Target, the HTH-type transcriptional regulator SarZ: MNNSILDGQLCFSLYSVSNALTRQYRPFLKEFDLTYPQFVVLLALYDQDNISLKELGEKTLFDSGTLTPLVQKLEAKEFLNRVSIAEDERVKKVILTDKARELKDQILDIPNQMRCSMRMSDEELATLKQLSKNLLQDL

Starting binder, a 114-residue nanobody: QVQLQESGGGLVQAGGSLRLSCAASGSVSSDAYMGWYRQAPGKQREFVAISKGDNTNYAGSVKGRFTISRDNAKNTVYLQMNSLEPEDTAVYYCNVGQSDNAYWGQGTQVTVSA

Here is the predicted structure of the unmutated complex.
Amino acid sequence: MNNSILDGQLCFSLYSVSNALTRQYRPFLKEFDLTYPQFVVLLALYDQDNISLKELGEKTLFDSGTLTPLVQKLEAKEFLNRVSIAEDERVKKVILTDKARELKDQILDIPNQMRCSMRMSDEELATLKQLSKNLLQDL
Amino acid sequence: QVQLQESGGGLVQAGGSLRLSCAASGSVSSDAYMGWYRQAPGKQREFVAISKGDNTNYAGSVKGRFTISRDNAKNTVYLQMNSLEPEDTAVYYCNVGQSDNAYWGQGTQVTVSA
Repeated sequence: MNNSILDGQLCFSLYSVSNALTRQYRPFLKEFDLTYPQFVVLLALYDQDNISLKELGEKTLFDSGTLTPLVQKLEAKEFLNRVSIAEDERVKKVILTDKARELKDQILDIPNQMRCSMRMSDEELATLKQLSKNLLQDL
Repeated sequence: QVQLQESGGGLVQAGGSLRLSCAASGSVSSDAYMGWYRQAPGKQREFVAISKGDNTNYAGSVKGRFTISRDNAKNTVYLQMNSLEPEDTAVYYCNVGQSDNAYWGQGTQVTVSA
């Protein structure tokens, strides 16, 4: 038997790819004092600022138990503020700070820098992205 | 621990060429990210070009004009800059990324006159 049980498992393949890809971001993200999940939250806010935590959860696909600590950490790092709507303290908007806006172009360019870590062609990556989206819909 | 020293900057007329070099001292993996960034006056530092192994990538504004190359035996990365434009005027920084760390050089000035 030349194959391990792990090599035959799709779940291990996806898990390993996610972990390996996340590790490749570390030298780029360390310059901004960001973790990969915090980076994902910022990407969503760069796309659309001044949104609720619910809307942010929908964009990032993080549940509230994951998202709230991420937002708290980013607020403590001065990347964003949570702002209450005047009449309804249950509704908070997440708004980028000047610090985050000044860093936008640098942070948005990290995925472009990361492209060189992947030997696959643009066409192969597009296919992988589509297959991953299809799988995610079933789950 | 990695120390980086850029060279090759200078003054050039629009349409001209320059070649930047960056020598790394210390332990640099052959699979490390090595790249070039630039910062124009009053602007944020921006990505120019990067390599990892045999793979390269470029900022859209320099693609086709700039070429990154790398000599792992000498721990040196190069940036060949052709068809230079005044908008390319900036301090150019060498960068190495490996493990969880990024290392930066002191920068070399490139000035492109109209």

The site considered here was mostly helical, spanning target residues Q24 to E31 and E102 to R119. It offered nonpolar surface at P27, F28 and C116 amid polar and charged side chains. Numbering runs sequentially along each chain, without an antibody scheme. All structures and effects came from comparing computed models, and none was measured. The starting binder, the first running best, could not be placed on the target with confidence.

Predicted affinity was reduced after the replacement of K with G at position 52, in CDR2. Glycine removed a long, charged side chain and loosened the backbone, but neither version had a reliable pose, so contacts could not explain the result.

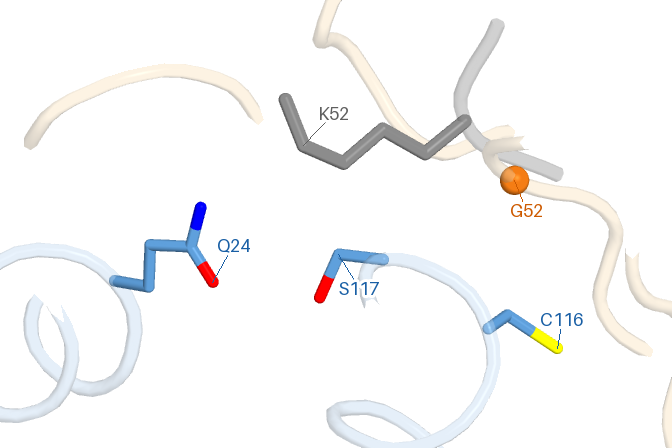
K to G at binder position 52 near target Q24, C116 and S117, with the old side chain in gray, the new in orange and the target in blue. Throughout, dashed lines are the polar contacts of just the one model drawn; the discussion ignores those that don't recur across predictions.

Y to N at position 33, in CDR1, produced modelled binding about equivalent to that of the running best. The mutant was as hard to place as its parent, so the comparison said little about the value of a ring here, and the tyrosine stayed.

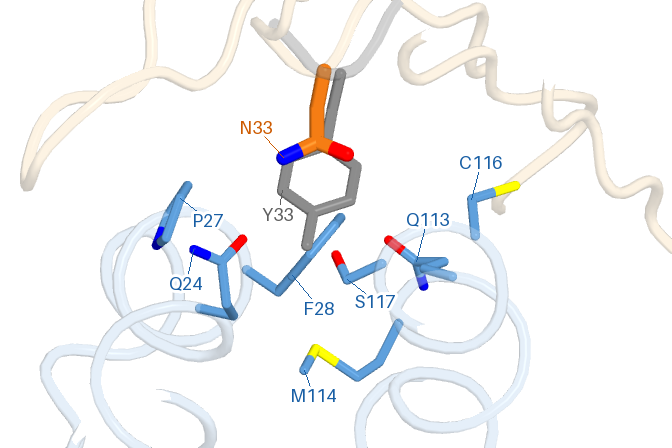
Y to N at binder position 33, with target Q24, P27, F28 and C116.

Together, I to E at position 50, in CDR2, and G to E at position 97, in CDR3, reduced predicted binding. With no dependable pose before or after, the loss could not be traced to a contact or to either glutamate.

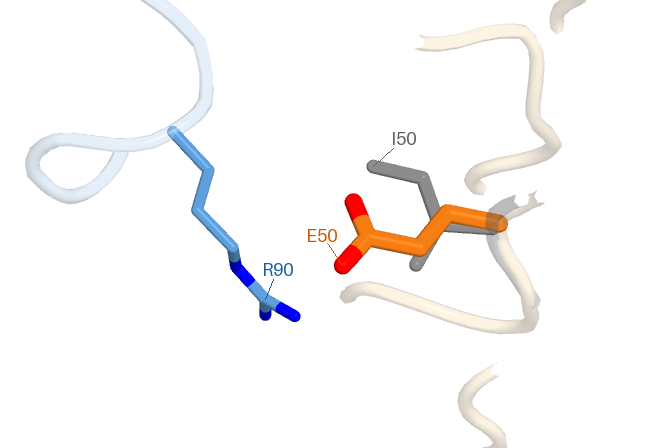
I to E at binder position 50 near target R90, with the old binder laid onto the new pose.

Computed binding by the mutant with A to P at position 102, in CDR3, surpassed that of the running best. A confident pose emerged, with the proline resting against target K30. Proline restricts the backbone and may have held the loop in a shape suited to the site. The replacement was carried forward.

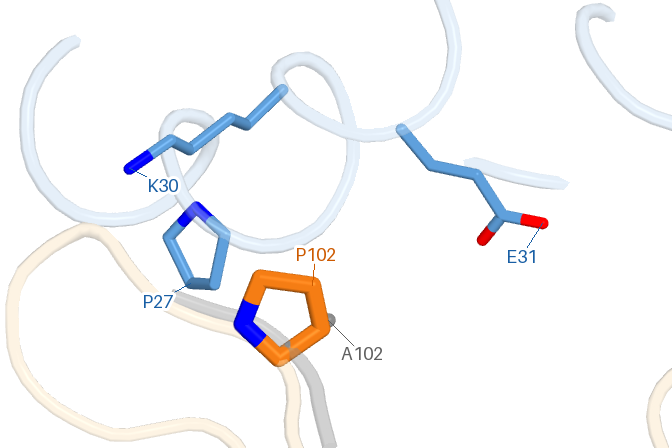
A to P at binder position 102, with target P27, K30 and E31.

The mutant with I to V at position 50 lost predicted affinity. Isoleucine had lain against target F28 and C116, and with valine the pose became uncertain. Valine is only one carbon smaller, which suggested that this nonpolar contact needed the full reach of isoleucine.

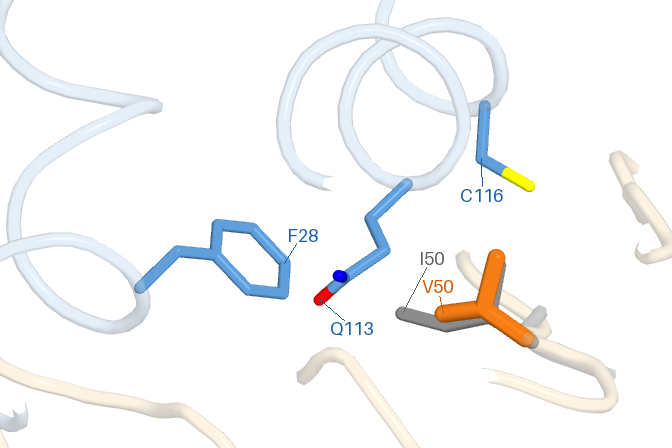
I to V at binder position 50, with target F28, Q113 and C116.

Expected affinity was greatly reduced after I to V at position 50 combined with S to E at position 51. The binder's S51 had only grazed target C116, and the mutant again had no reliable pose. The fall exceeded that with valine alone, so the glutamate probably added harm, perhaps because its charge was poorly accommodated there.

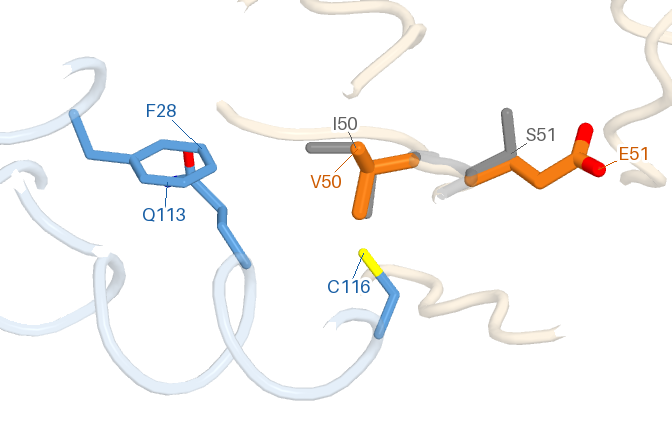
I to V at binder position 50 and S to E at position 51, laid onto the earlier pose, with target F28, Q113 and C116.

Y to F at position 33 produced tighter modelled binding than the running best. Tyrosine had hydrogen-bonded to target Q24 and touched P27, F28, C116 and S117. Phenylalanine gave up that bond and packed against Q24, F28 and C116. The ring seemed to be what mattered, and the hydroxyl may have cost more to bury than its bond returned. This mutant became the running best.

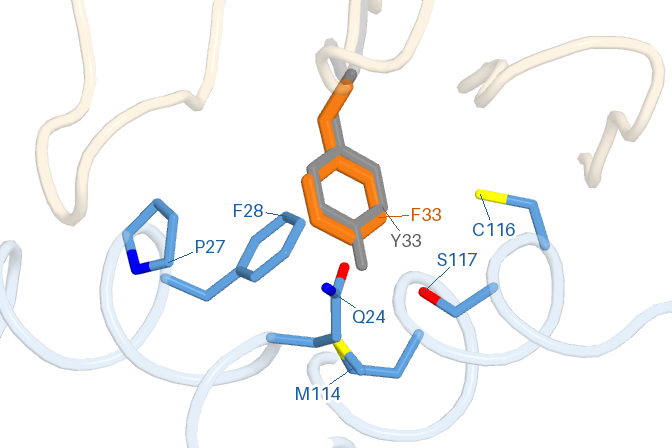
Y to F at binder position 33, with target Q24, P27, F28 and C116.

In this binder, N to D at position 101 together with P to A at position 102 reduced predicted binding. At 101, a hydrogen bond to target K30 became a salt bridge. At 102, proline had touched target P27 and K30, whereas alanine touched P27 and E31. Elsewhere, binder Q44 lost its hydrogen bond to the backbone of target E102, binder N57 its bond to target N112, and binder D100 its contact with target R26. Such scattered losses suggested a shifted pose, plausibly from losing the proline's stiffness, although the pair could not establish that.

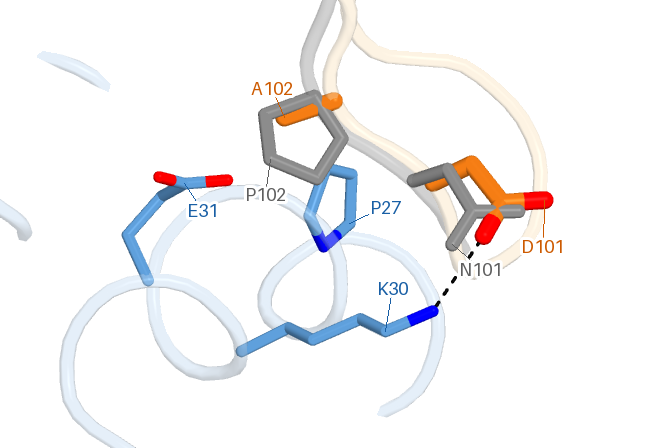
N to D at binder position 101 and P to A at position 102, with target P27, K30 and E31.

Predicted binding by the mutant with G to K at position 97 far surpassed that of the running best. Glycine had scarcely reached target P27, while lysine lay against both P27 and F28. Its long hydrocarbon stem probably filled space that glycine left empty. The gain came despite the loss of a salt bridge from binder R45 to target E31 and of the contact between binder P102 and target K30. The lysine was kept.

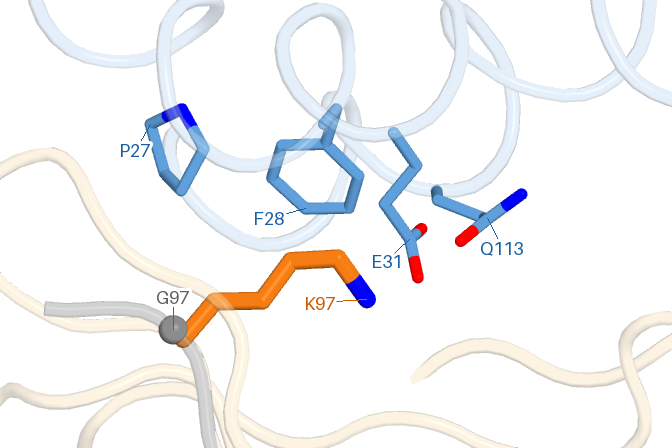
G to K at binder position 97, with target P27, F28, E31 and Q113.

The mutant with F to L at position 33 lost much of its computed affinity. Phenylalanine had covered target F28, C116 and S117, and leucine left no trustworthy pose. Nonpolar character alone was apparently not enough without the ring's broad, flat face.

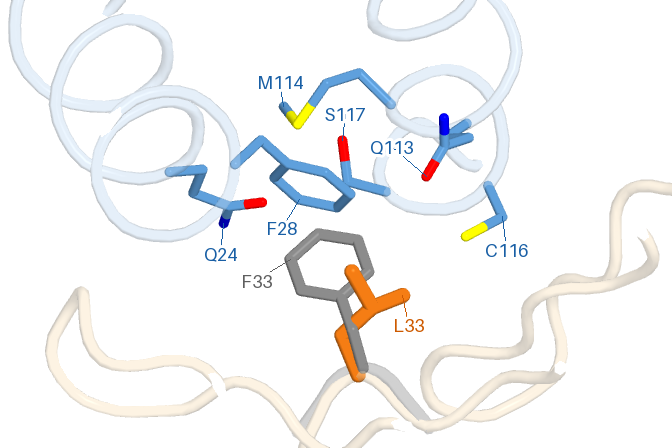
F to L at binder position 33, laid onto the earlier pose, with target F28, C116 and S117.

Predicted affinity was sharply reduced after F to K at position 33. The same ring contacts were removed, and the binder again could not be placed. A flexible, charged chain was probably a poor cover for target F28 and C116.

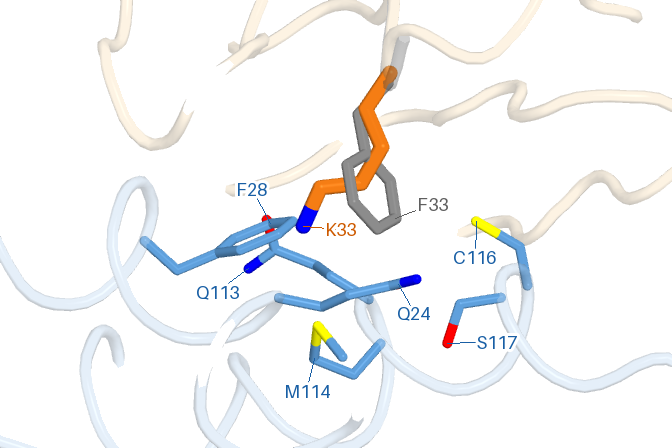
F to K at binder position 33, laid onto the earlier pose, with target F28, C116 and S117.

S to V at position 51 produced essentially equivalent modelled binding. Both residues only brushed target C116, so a small, uncharged substitute appeared to have little to gain or disturb. Serine was retained.

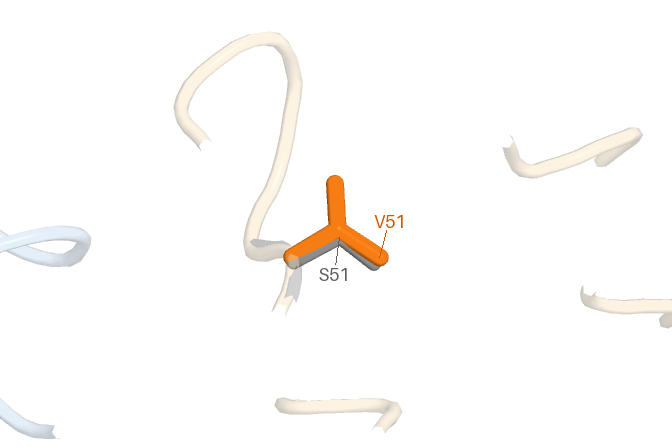
S to V at binder position 51, with no target residue close enough to be drawn.

On its own, N to D at position 101 did not appreciably alter predicted binding and was not adopted. The hydrogen bond to target K30 again became a salt bridge, whose extra attraction may have been offset by the cost of shedding water. This pointed to the proline's removal as the likelier cause of the earlier paired loss, though the running best had changed since.

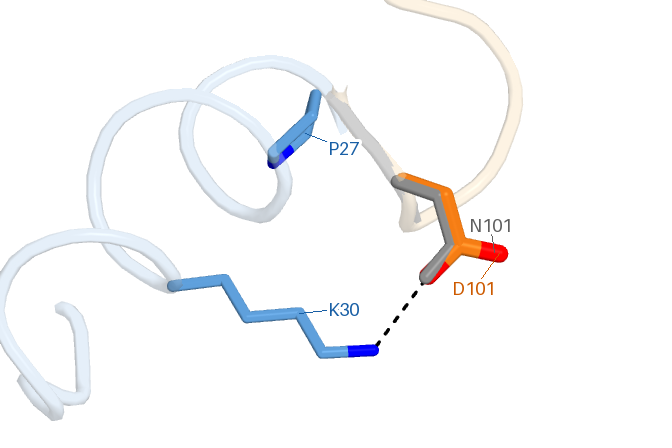
N to D at binder position 101, with target P27 and K30.

Expected binding by the mutant with N to M at position 55 and N to S at position 57, both in CDR2, surpassed that of the running best. At 55, asparagine had touched target C116 and hydrogen-bonded to its backbone, while methionine traded that bond for packing that extended to R119. At 57, serine preserved the hydrogen bond to the backbone of target N112 and also bonded to its side chain. Binder D54 gained a salt bridge with target R119. The loop seemed to have seated better, but neither replacement could be credited alone. Both were carried forward.

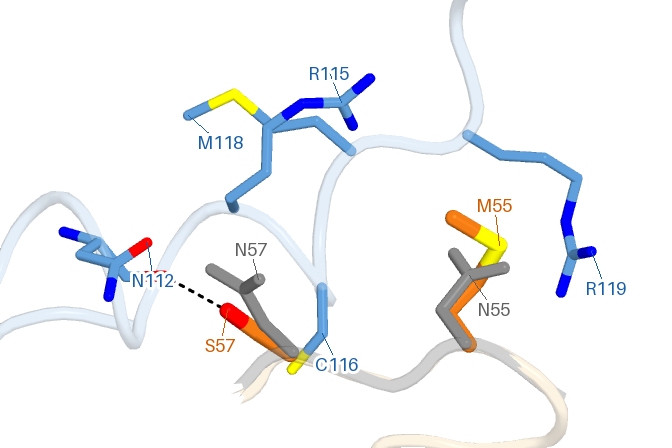
N to M at binder position 55 and N to S at position 57, with target N112, C116 and R119.

The mutant with I to T at position 50 lost predicted affinity. Isoleucine had been packing against target F28 and Q113, but threonine reached only Q113, and binder F33 lost touch with target S117. As with valine, a shorter side chain seemed unable to fill the space beside F28.

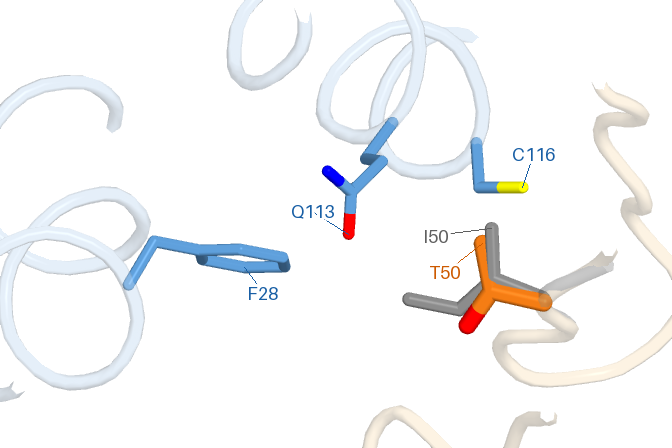
I to T at binder position 50, with target F28, Q113 and C116.

The best design overall carried F33, M55, S57, K97 and P102, with a confident modelled interface and far better predicted binding than the start.

Final binder: QVQLQESGGGLVQAGGSLRLSCAASGSVSSDAFMGWYRQAPGKQREFVAISKGDMTSYAGSVKGRFTISRDNAKNTVYLQMNSLEPEDTAVYYCNVKQSDNPYWGQGTQVTVSA

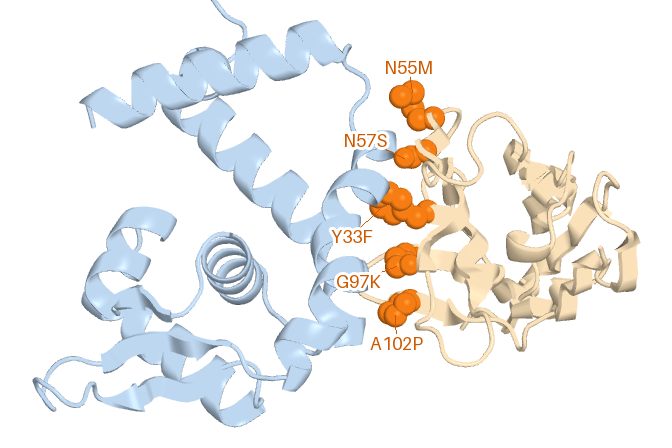
The whole final complex, with the target in pale blue, the binder in pale orange and the side chains that differ from the start as orange spheres.

Overall, the predictions favored close nonpolar coverage of target P27, F28 and C116. On the binder, that meant phenylalanine at 33, isoleucine at 50 and the long stem of lysine at 97, supported by proline at 102 and the pairing of methionine at 55 with serine at 57. Polar contacts surrounded this core, from binder D54 to target R119, D100 to R26 and N101 to K30. The binder's framework also took part, with Y37 and F47 meeting target Q113, Q44 meeting E102 and Q106, and W104 meeting E31, though these positions were never varied.

The predictions disfavored leucine or lysine at binder position 33, shorter side chains at 50, and probably glutamate at 51 and glycine at 52. Valine at 51 and aspartate at 101 were tolerated without benefit. Filling the space around target F28 appeared to count for more than adding a salt bridge at the rim.